Researcher: How can a small binder cover a patch of greasy side chains while also satisfying the charged groups and exposed backbone around it? That is the problem at this site on ribosomal RNA large subunit methyltransferase H from Bdellovibrionota.

The target sequence is: MARQIHLIVVGKLKDPHLEAVENDYLKRINNPELVIHEVKASAENKEAEAEAILKKVRDLSQGGGTHMIAMTEWGKRSTSVNFAEWTRQLIERPAKIFFIIAGAEGFSEEILKNCQERISLSELTFPHKLARILLVEQLYRAQTIRSGHPYHN

The starting minibinder is: MTFEELKETAVEDTRRIKKTNDKKLKREYSSDIYRVMAIVIMEFGGDHLIALLKAIQEAAAEQ

The two are predicted to dock like this:
């Protein structure tokens, strides 16, 4: 069976334009498949959000190893080509892969302590629904770079 | 439409949000910004969306 990449996000997009874009990219991400898991947003309670995220990771890992990546503005940045190479290496690891995007209140320390890596898509601080769309596009772009599809220019 | 035309649309929407207290108009301009973002990422990719977001943030910070 093909491996999957998991993306755990807090809350919903709630915008039909962004939903349509995300669905279009998700249909094209298949090597490996990207699966998005939404956990409930908890206003002003990032500890409750952290509990929900960690429960989702535990349920999906089923006791196996996990590699959790926090998407942050202060994380490591890279070019699209370097990001694609990094994803290739990540896919080859035995652990299950989880990208995590925090809710509006940001990450709790508990989540950050559990993440093996912290990655930034840009120095800009994004609303979490936009960070989600950017990550999905970048994962599609990484797939095209790995396969030689001309989408990346 | 060109990226510059899309960017100018979103920048103008941002300025209009700053100028109004009408909650309905704020929602309409915000929805248009999301529409522009969707077009930009689909037609030009993530690097252009990042550039668009920077322009929106700069417009929001204007005096």

Modeller: Every structure here is computed, and every statement about binding comes from a prediction of the interface, not a measurement. The binder's second helix lies against target residues including H17, V21 and L130, and its third helix meets L134 and the loop from S122 to F126. Changes are always in the binder, and the residues they touch are the target's.

Researcher: The first round is L53→I, in the third helix, where leucine rests against target F126 and L130. What happens?

Modeller: Computed binding goes up, and this becomes the parent sequence. Isoleucine keeps both partners, while binder M42 gains contact with target D24. Branching closer to the backbone may suit this hydrophobic spot better.

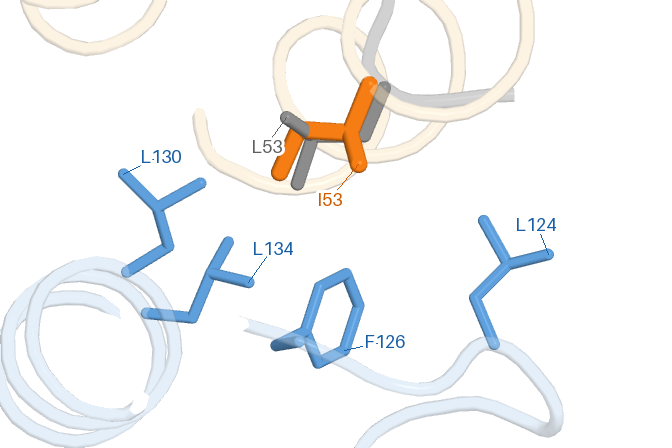
L53→I beside target F126 and L130, with the old side chain gray, the new one orange and target residues blue. Throughout, dashed lines are the polar contacts of just the one model drawn; the text counts only contacts that most of the models share.

Researcher: What about Y29→W, M37→Y and I53→L? Y29 has no stable target contact, M37 touches L130, and I53 touches F126 and L130.

Modeller: The predicted effect is about neutral, so the parent sequence stays. W29 finds no steady partner, Y37 still meets L130, and L53 trades L130 for P127. Binder I41 loses target V21, and M42 loses D24. Gains and losses could be cancelling.

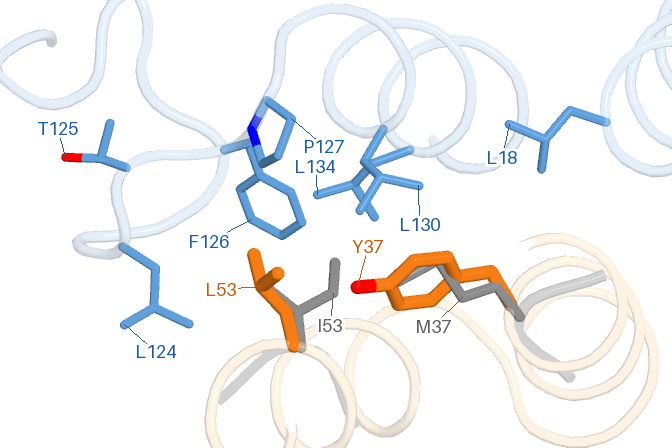
I53→L and M37→Y near target F126, P127 and L130.

Researcher: Next come S30→N, S31→D and Q57→K. S30 has no regular partner, S31 grazes target H17, and Q57 hydrogen-bonds to the backbone of T125.

Modeller: This is expected to be a much stronger binder, and all three changes carry forward. D31 hydrogen-bonds to H17, despite the like charge of target D15 nearby. K57 keeps the backbone bond, and binder I50 gains target F126. The new hydrogen bond plausibly helps, but no change is isolated.

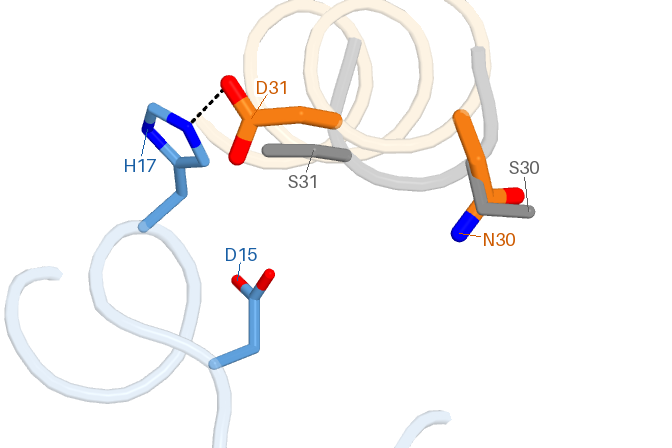
S31→D and S30→N with target D15 and H17.

Researcher: And F3→Y, M37→F and I56→V? Of these, only M37 consistently touches the target, at L130.

Modeller: The predicted effect is positive, and all three join the parent sequence. F37 sits on L130, while Y3 and V56 make no lasting contact. Binder Y34 regains target L130 and K54 regains L124, contacts also present at the start. A rigid ring may cover L130 better, though the other changes could act through the binder's fold.

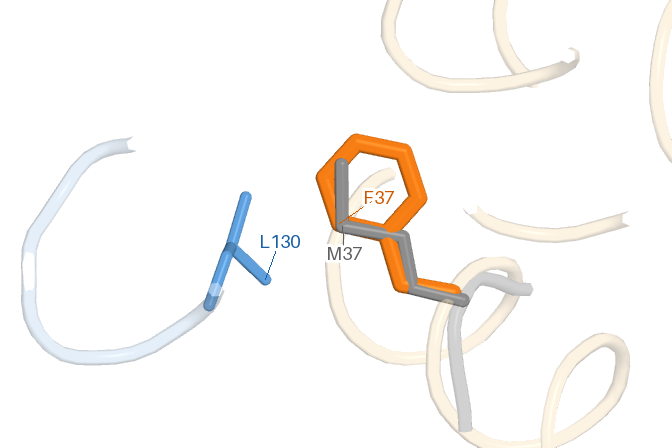
M37→F beside target L130.

Researcher: Now take D31→Y, I53→M and K54→R. D31 bonds to target H17, I53 lies on F126 and L130, and K54 leans on L124.

Modeller: Computed binding goes down sharply. M53 and R54 keep those partners, and R54 even adds a salt bridge to target E123. Y31 touches H17 without the hydrogen bond, which may be part of the cost.

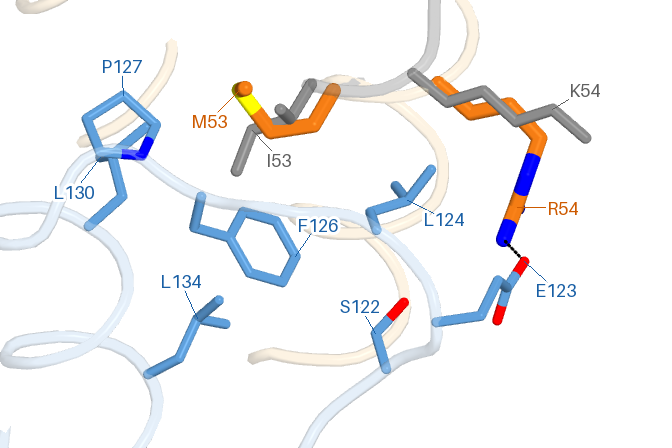
I53→M and K54→R with target E123, L124, F126 and L130.

Researcher: How do E12→Q, F37→M and I53→L fare? E12, in the first helix, has no stable partner, F37 covers target L130, and I53 meets F126 and L130.

Modeller: The predicted effect is strongly negative. M37 and L53 touch the same residues and Q12 stays uninvolved, but binder K54 loses target L124. The contacts explain little here. Two earlier changes are reversed, so side-chain shape around L130 may matter.

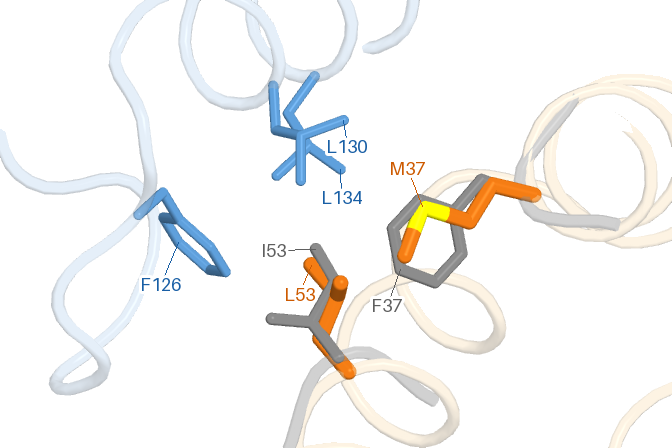
I53→L and F37→M near target F126, L130 and L134.

Researcher: Consider I41→V, K54→N and K57→I. I41 nestles among target V21, I133, L134 and E137, with a backbone hydrogen bond to Y25. K54 touches L124, and K57 bonds to the T125 backbone.

Modeller: The variant is expected to be a far weaker binder. It docks differently, with V41 at H17, I57 on L134 and N54 just brushing L134. Shrinking a central side chain while replacing both lysines at the target loop may remove what holds the original orientation.

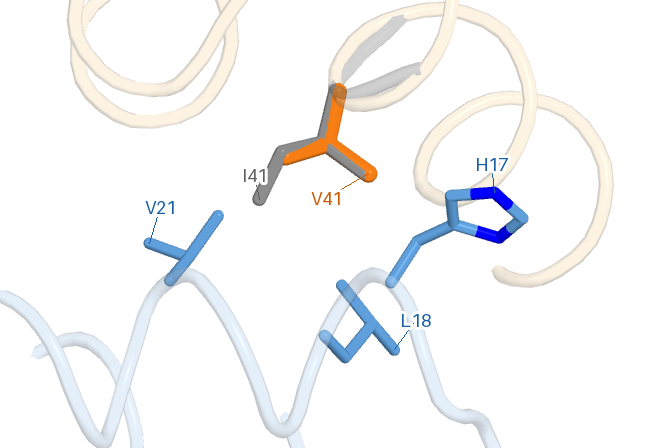
I41→V near target H17, L18 and V21, with the old binder laid onto the new pose.

Researcher: What follows from Y34→S, I53→H and K57→L? Y34 spans target D15, L18, K129 and L130, I53 touches F126 and L130, and K57 holds the T125 backbone.

Modeller: Computed binding drops a long way. S34 bonds to D15 and touches H17. H53 contacts L124, F126, P127 and L130 and takes over the T125 bond, while L57 has no steady partner. Binder I41 loses target L134, and K54 loses L124. The new polar contacts apparently cannot repay the lost packing.

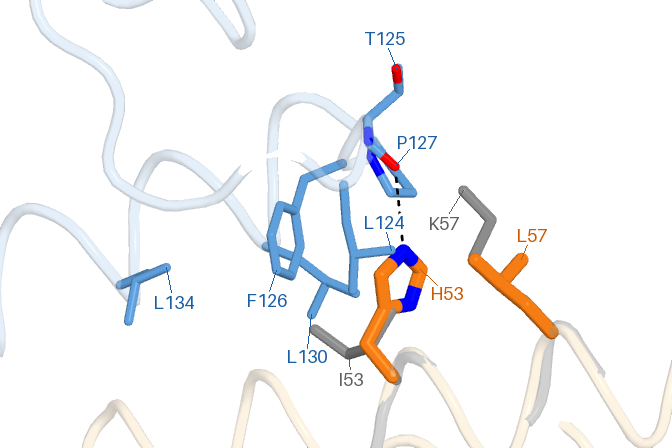
I53→H and K57→L along target L124, T125, F126 and P127.

Researcher: And L49→E alone? That leucine, in the third helix, rests on target L134.

Modeller: The predicted effect is large and negative. No reliable bound arrangement emerges, so there are no new contacts to read. The likely cause is the cost of stripping water from a carboxylate to place it against a hydrophobic side chain.

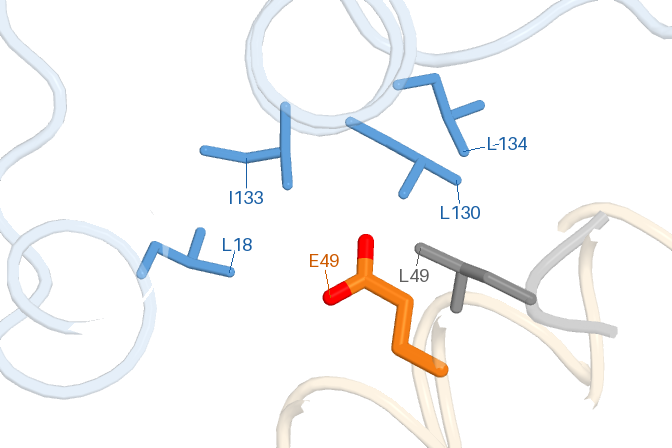
L49→E with target L130, I133 and L134.

Researcher: This round has Y34→E, I41→T and M42→L. Y34 covers target D15, L18, K129 and L130, I41 contacts V21, I133, L134 and E137, and M42 lies on V21, D24 and Y25.

Modeller: A much weaker binder is expected. E34 forms a salt bridge with K129 but sits by the like-charged D15 and leaves both leucines. T41 still reaches V21, Y25 and E137 but loses I133 and L134. L42 keeps its partners, and binder K54 loses target L124. Reduced hydrophobic coverage is a reasonable explanation.

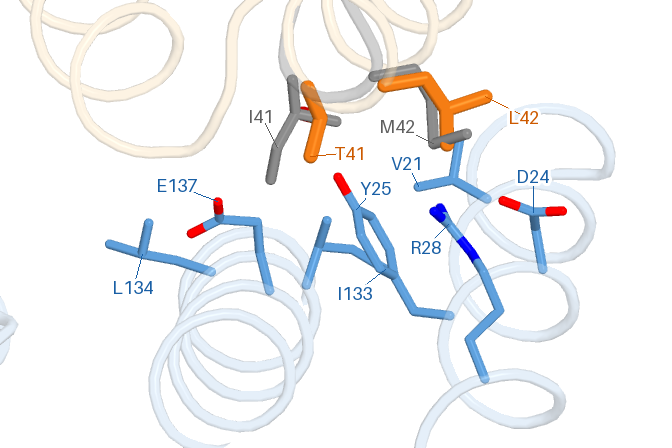
I41→T and M42→L among target V21, D24, Y25, I133 and L134.

Researcher: What of D31→S, A38→M and K57→E? D31 and A38 both meet target H17, and K57 bonds to the T125 backbone.

Modeller: Computed binding falls steeply, and the binder cannot be placed with confidence. Methionine may crowd H17, and glutamate cannot donate a hydrogen bond as lysine does, but these effects cannot be separated from losing the aspartate.

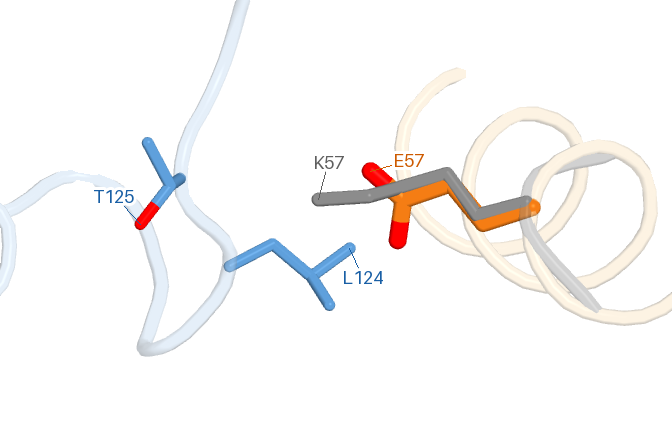
K57→E near target L124 and T125, with the variant laid onto the earlier design's pose.

Researcher: Suppose the changes are D31→N, I53→M and K57→T. The old partners are target H17 for D31, F126 and L130 for I53, and T125 for K57.

Modeller: That is expected to be a far weaker binder. N31 only skims H17, and T57 has no stable contact, although M53 adds P127. Binder Y34 loses target K129, and I41 loses V21 and L134. Giving up hydrogen bonds at both edges may loosen the middle.

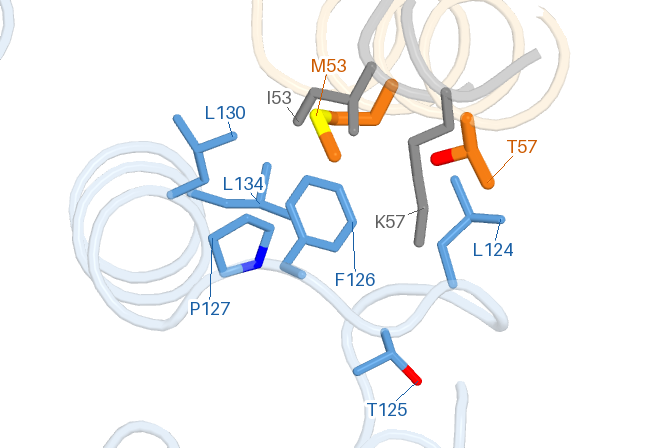
I53→M and K57→T with target T125, F126, P127 and L130.

Researcher: What does I41→L do by itself? The isoleucine touches target V21, I133, L134 and E137, and its backbone bonds to Y25.

Modeller: Computed binding goes down greatly. Leucine keeps the backbone bond and lies against Y25, I133 and E137, but misses V21 and L134. Since the two side chains are isomers, this points to shape: isoleucine's branching seems to fill the site in a way leucine's does not.

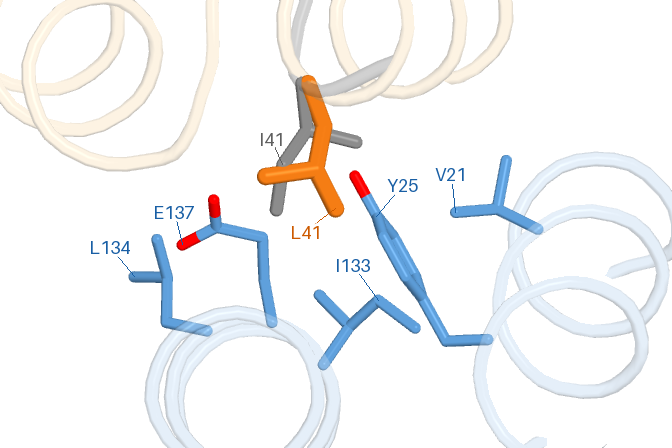
I41→L among target V21, Y25, I133, L134 and E137.

Researcher: Then R35→L, A38→I and G45→S? R35 and A38 lie against target H17, while G45, in a binder loop, brushes E137 and R141.

Modeller: The predicted effect is heavily negative, with no dependable docking. Isoleucine may be too bulky for alanine's space, though losing the arginine or the flexible glycine could also contribute.

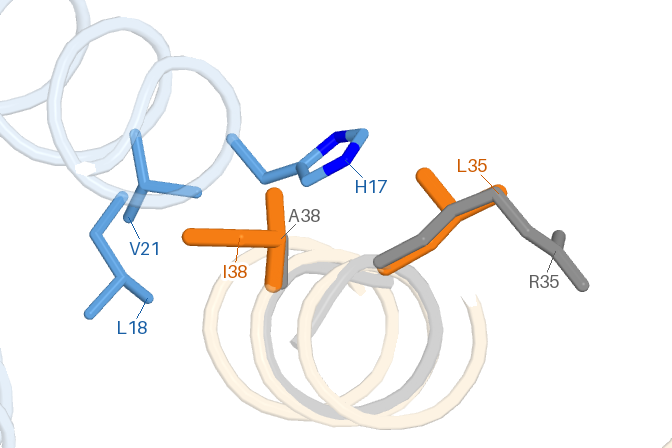
A38→I and R35→L near target H17, L18 and V21, with the variant laid onto the earlier design's pose.

Researcher: How about R35→Y, I41→Y and I50→L? R35 touches target H17, I41 sits among V21, I133, L134 and E137, and I50 meets S122, F126 and L134.

Modeller: This variant is expected to be a much weaker binder, and its placement is uncertain. Tyrosine may overfill a site where even leucine fits poorly, but the other two changes could share the blame.

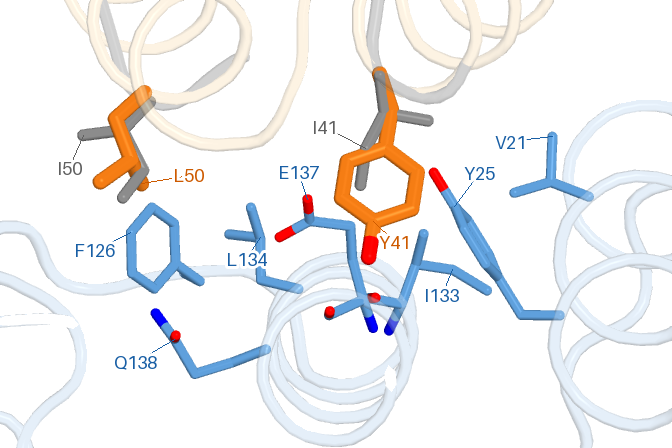
I41→Y and I50→L near target V21, F126 and L134, with the variant laid onto the earlier design's pose.

Researcher: Take D31→I, I53→K and K54→L. D31 bonds to target H17, I53 covers F126 and L130, and K54 touches L124.

Modeller: Computed binding goes far down, and no trustworthy complex is predicted. Lysine would bring a charge onto a hydrophobic patch, and isoleucine's side chain cannot hydrogen-bond to H17. Either could be costly.

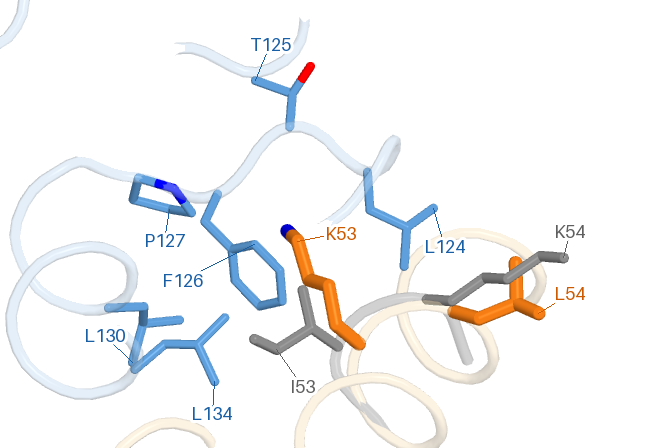
I53→K and K54→L with target L124, F126 and L130.

Researcher: And E28→A, F37→K and E43→Q? Neither glutamate has a steady target partner, and F37 rests on L130.

Modeller: The predicted effect is strongly negative. K37 still reaches L130, A28 and Q43 make no stable contact, and binder K54 loses target L124. Lysine is probably a poorer cover for leucine than a phenyl ring, although all three changes also make the binder more positive.

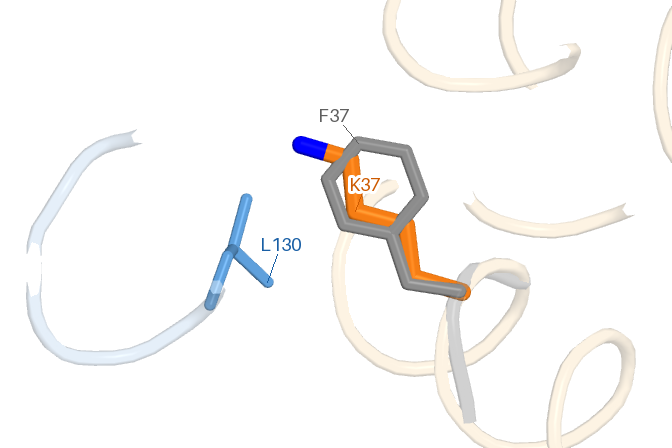
F37→K beside target L130.

Researcher: Which design comes out best overall?

Modeller: The parent sequence from round four, which is expected to be a much stronger binder than the start and has a confidently predicted interface. It carries F3→Y, S30→N, S31→D, M37→F, L53→I, I56→V and Q57→K.

Its sequence is: MTYEELKETAVEDTRRIKKTNDKKLKREYNDDIYRVFAIVIMEFGGDHLIALIKAVKEAAAEQ

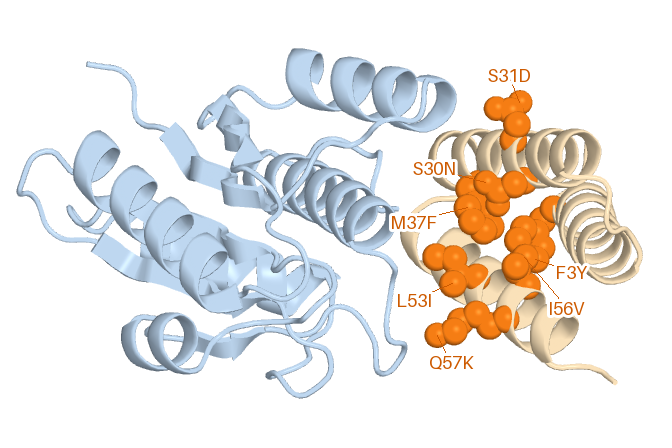
The final complex, with the target pale blue, the binder pale orange and side chains that differ from the start as orange spheres.

Researcher: So what does this target want from a binder?

Modeller: The predictions favor a closely fitted hydrophobic centre. Single changes give the clearest evidence: isoleucine over leucine at binder position 41, against target V21, I133 and L134; isoleucine over leucine at 53, against F126 and L130; and leucine over glutamate at 49, against L134.

Combined changes suggest, less firmly, aromatic rings at binder 34 and 37 over target L130, a small residue at 38 beside H17, and hydrogen bonds at the edges, from binder D31 to target H17 and from K57 to the T125 backbone. Binder R35, M42, I50 and K54 complete the packing.

The predictions argue against charges at binder 37, 49 or 53, extra bulk at 38, reshaping 41, and giving up existing packing or hydrogen bonds for a new salt bridge.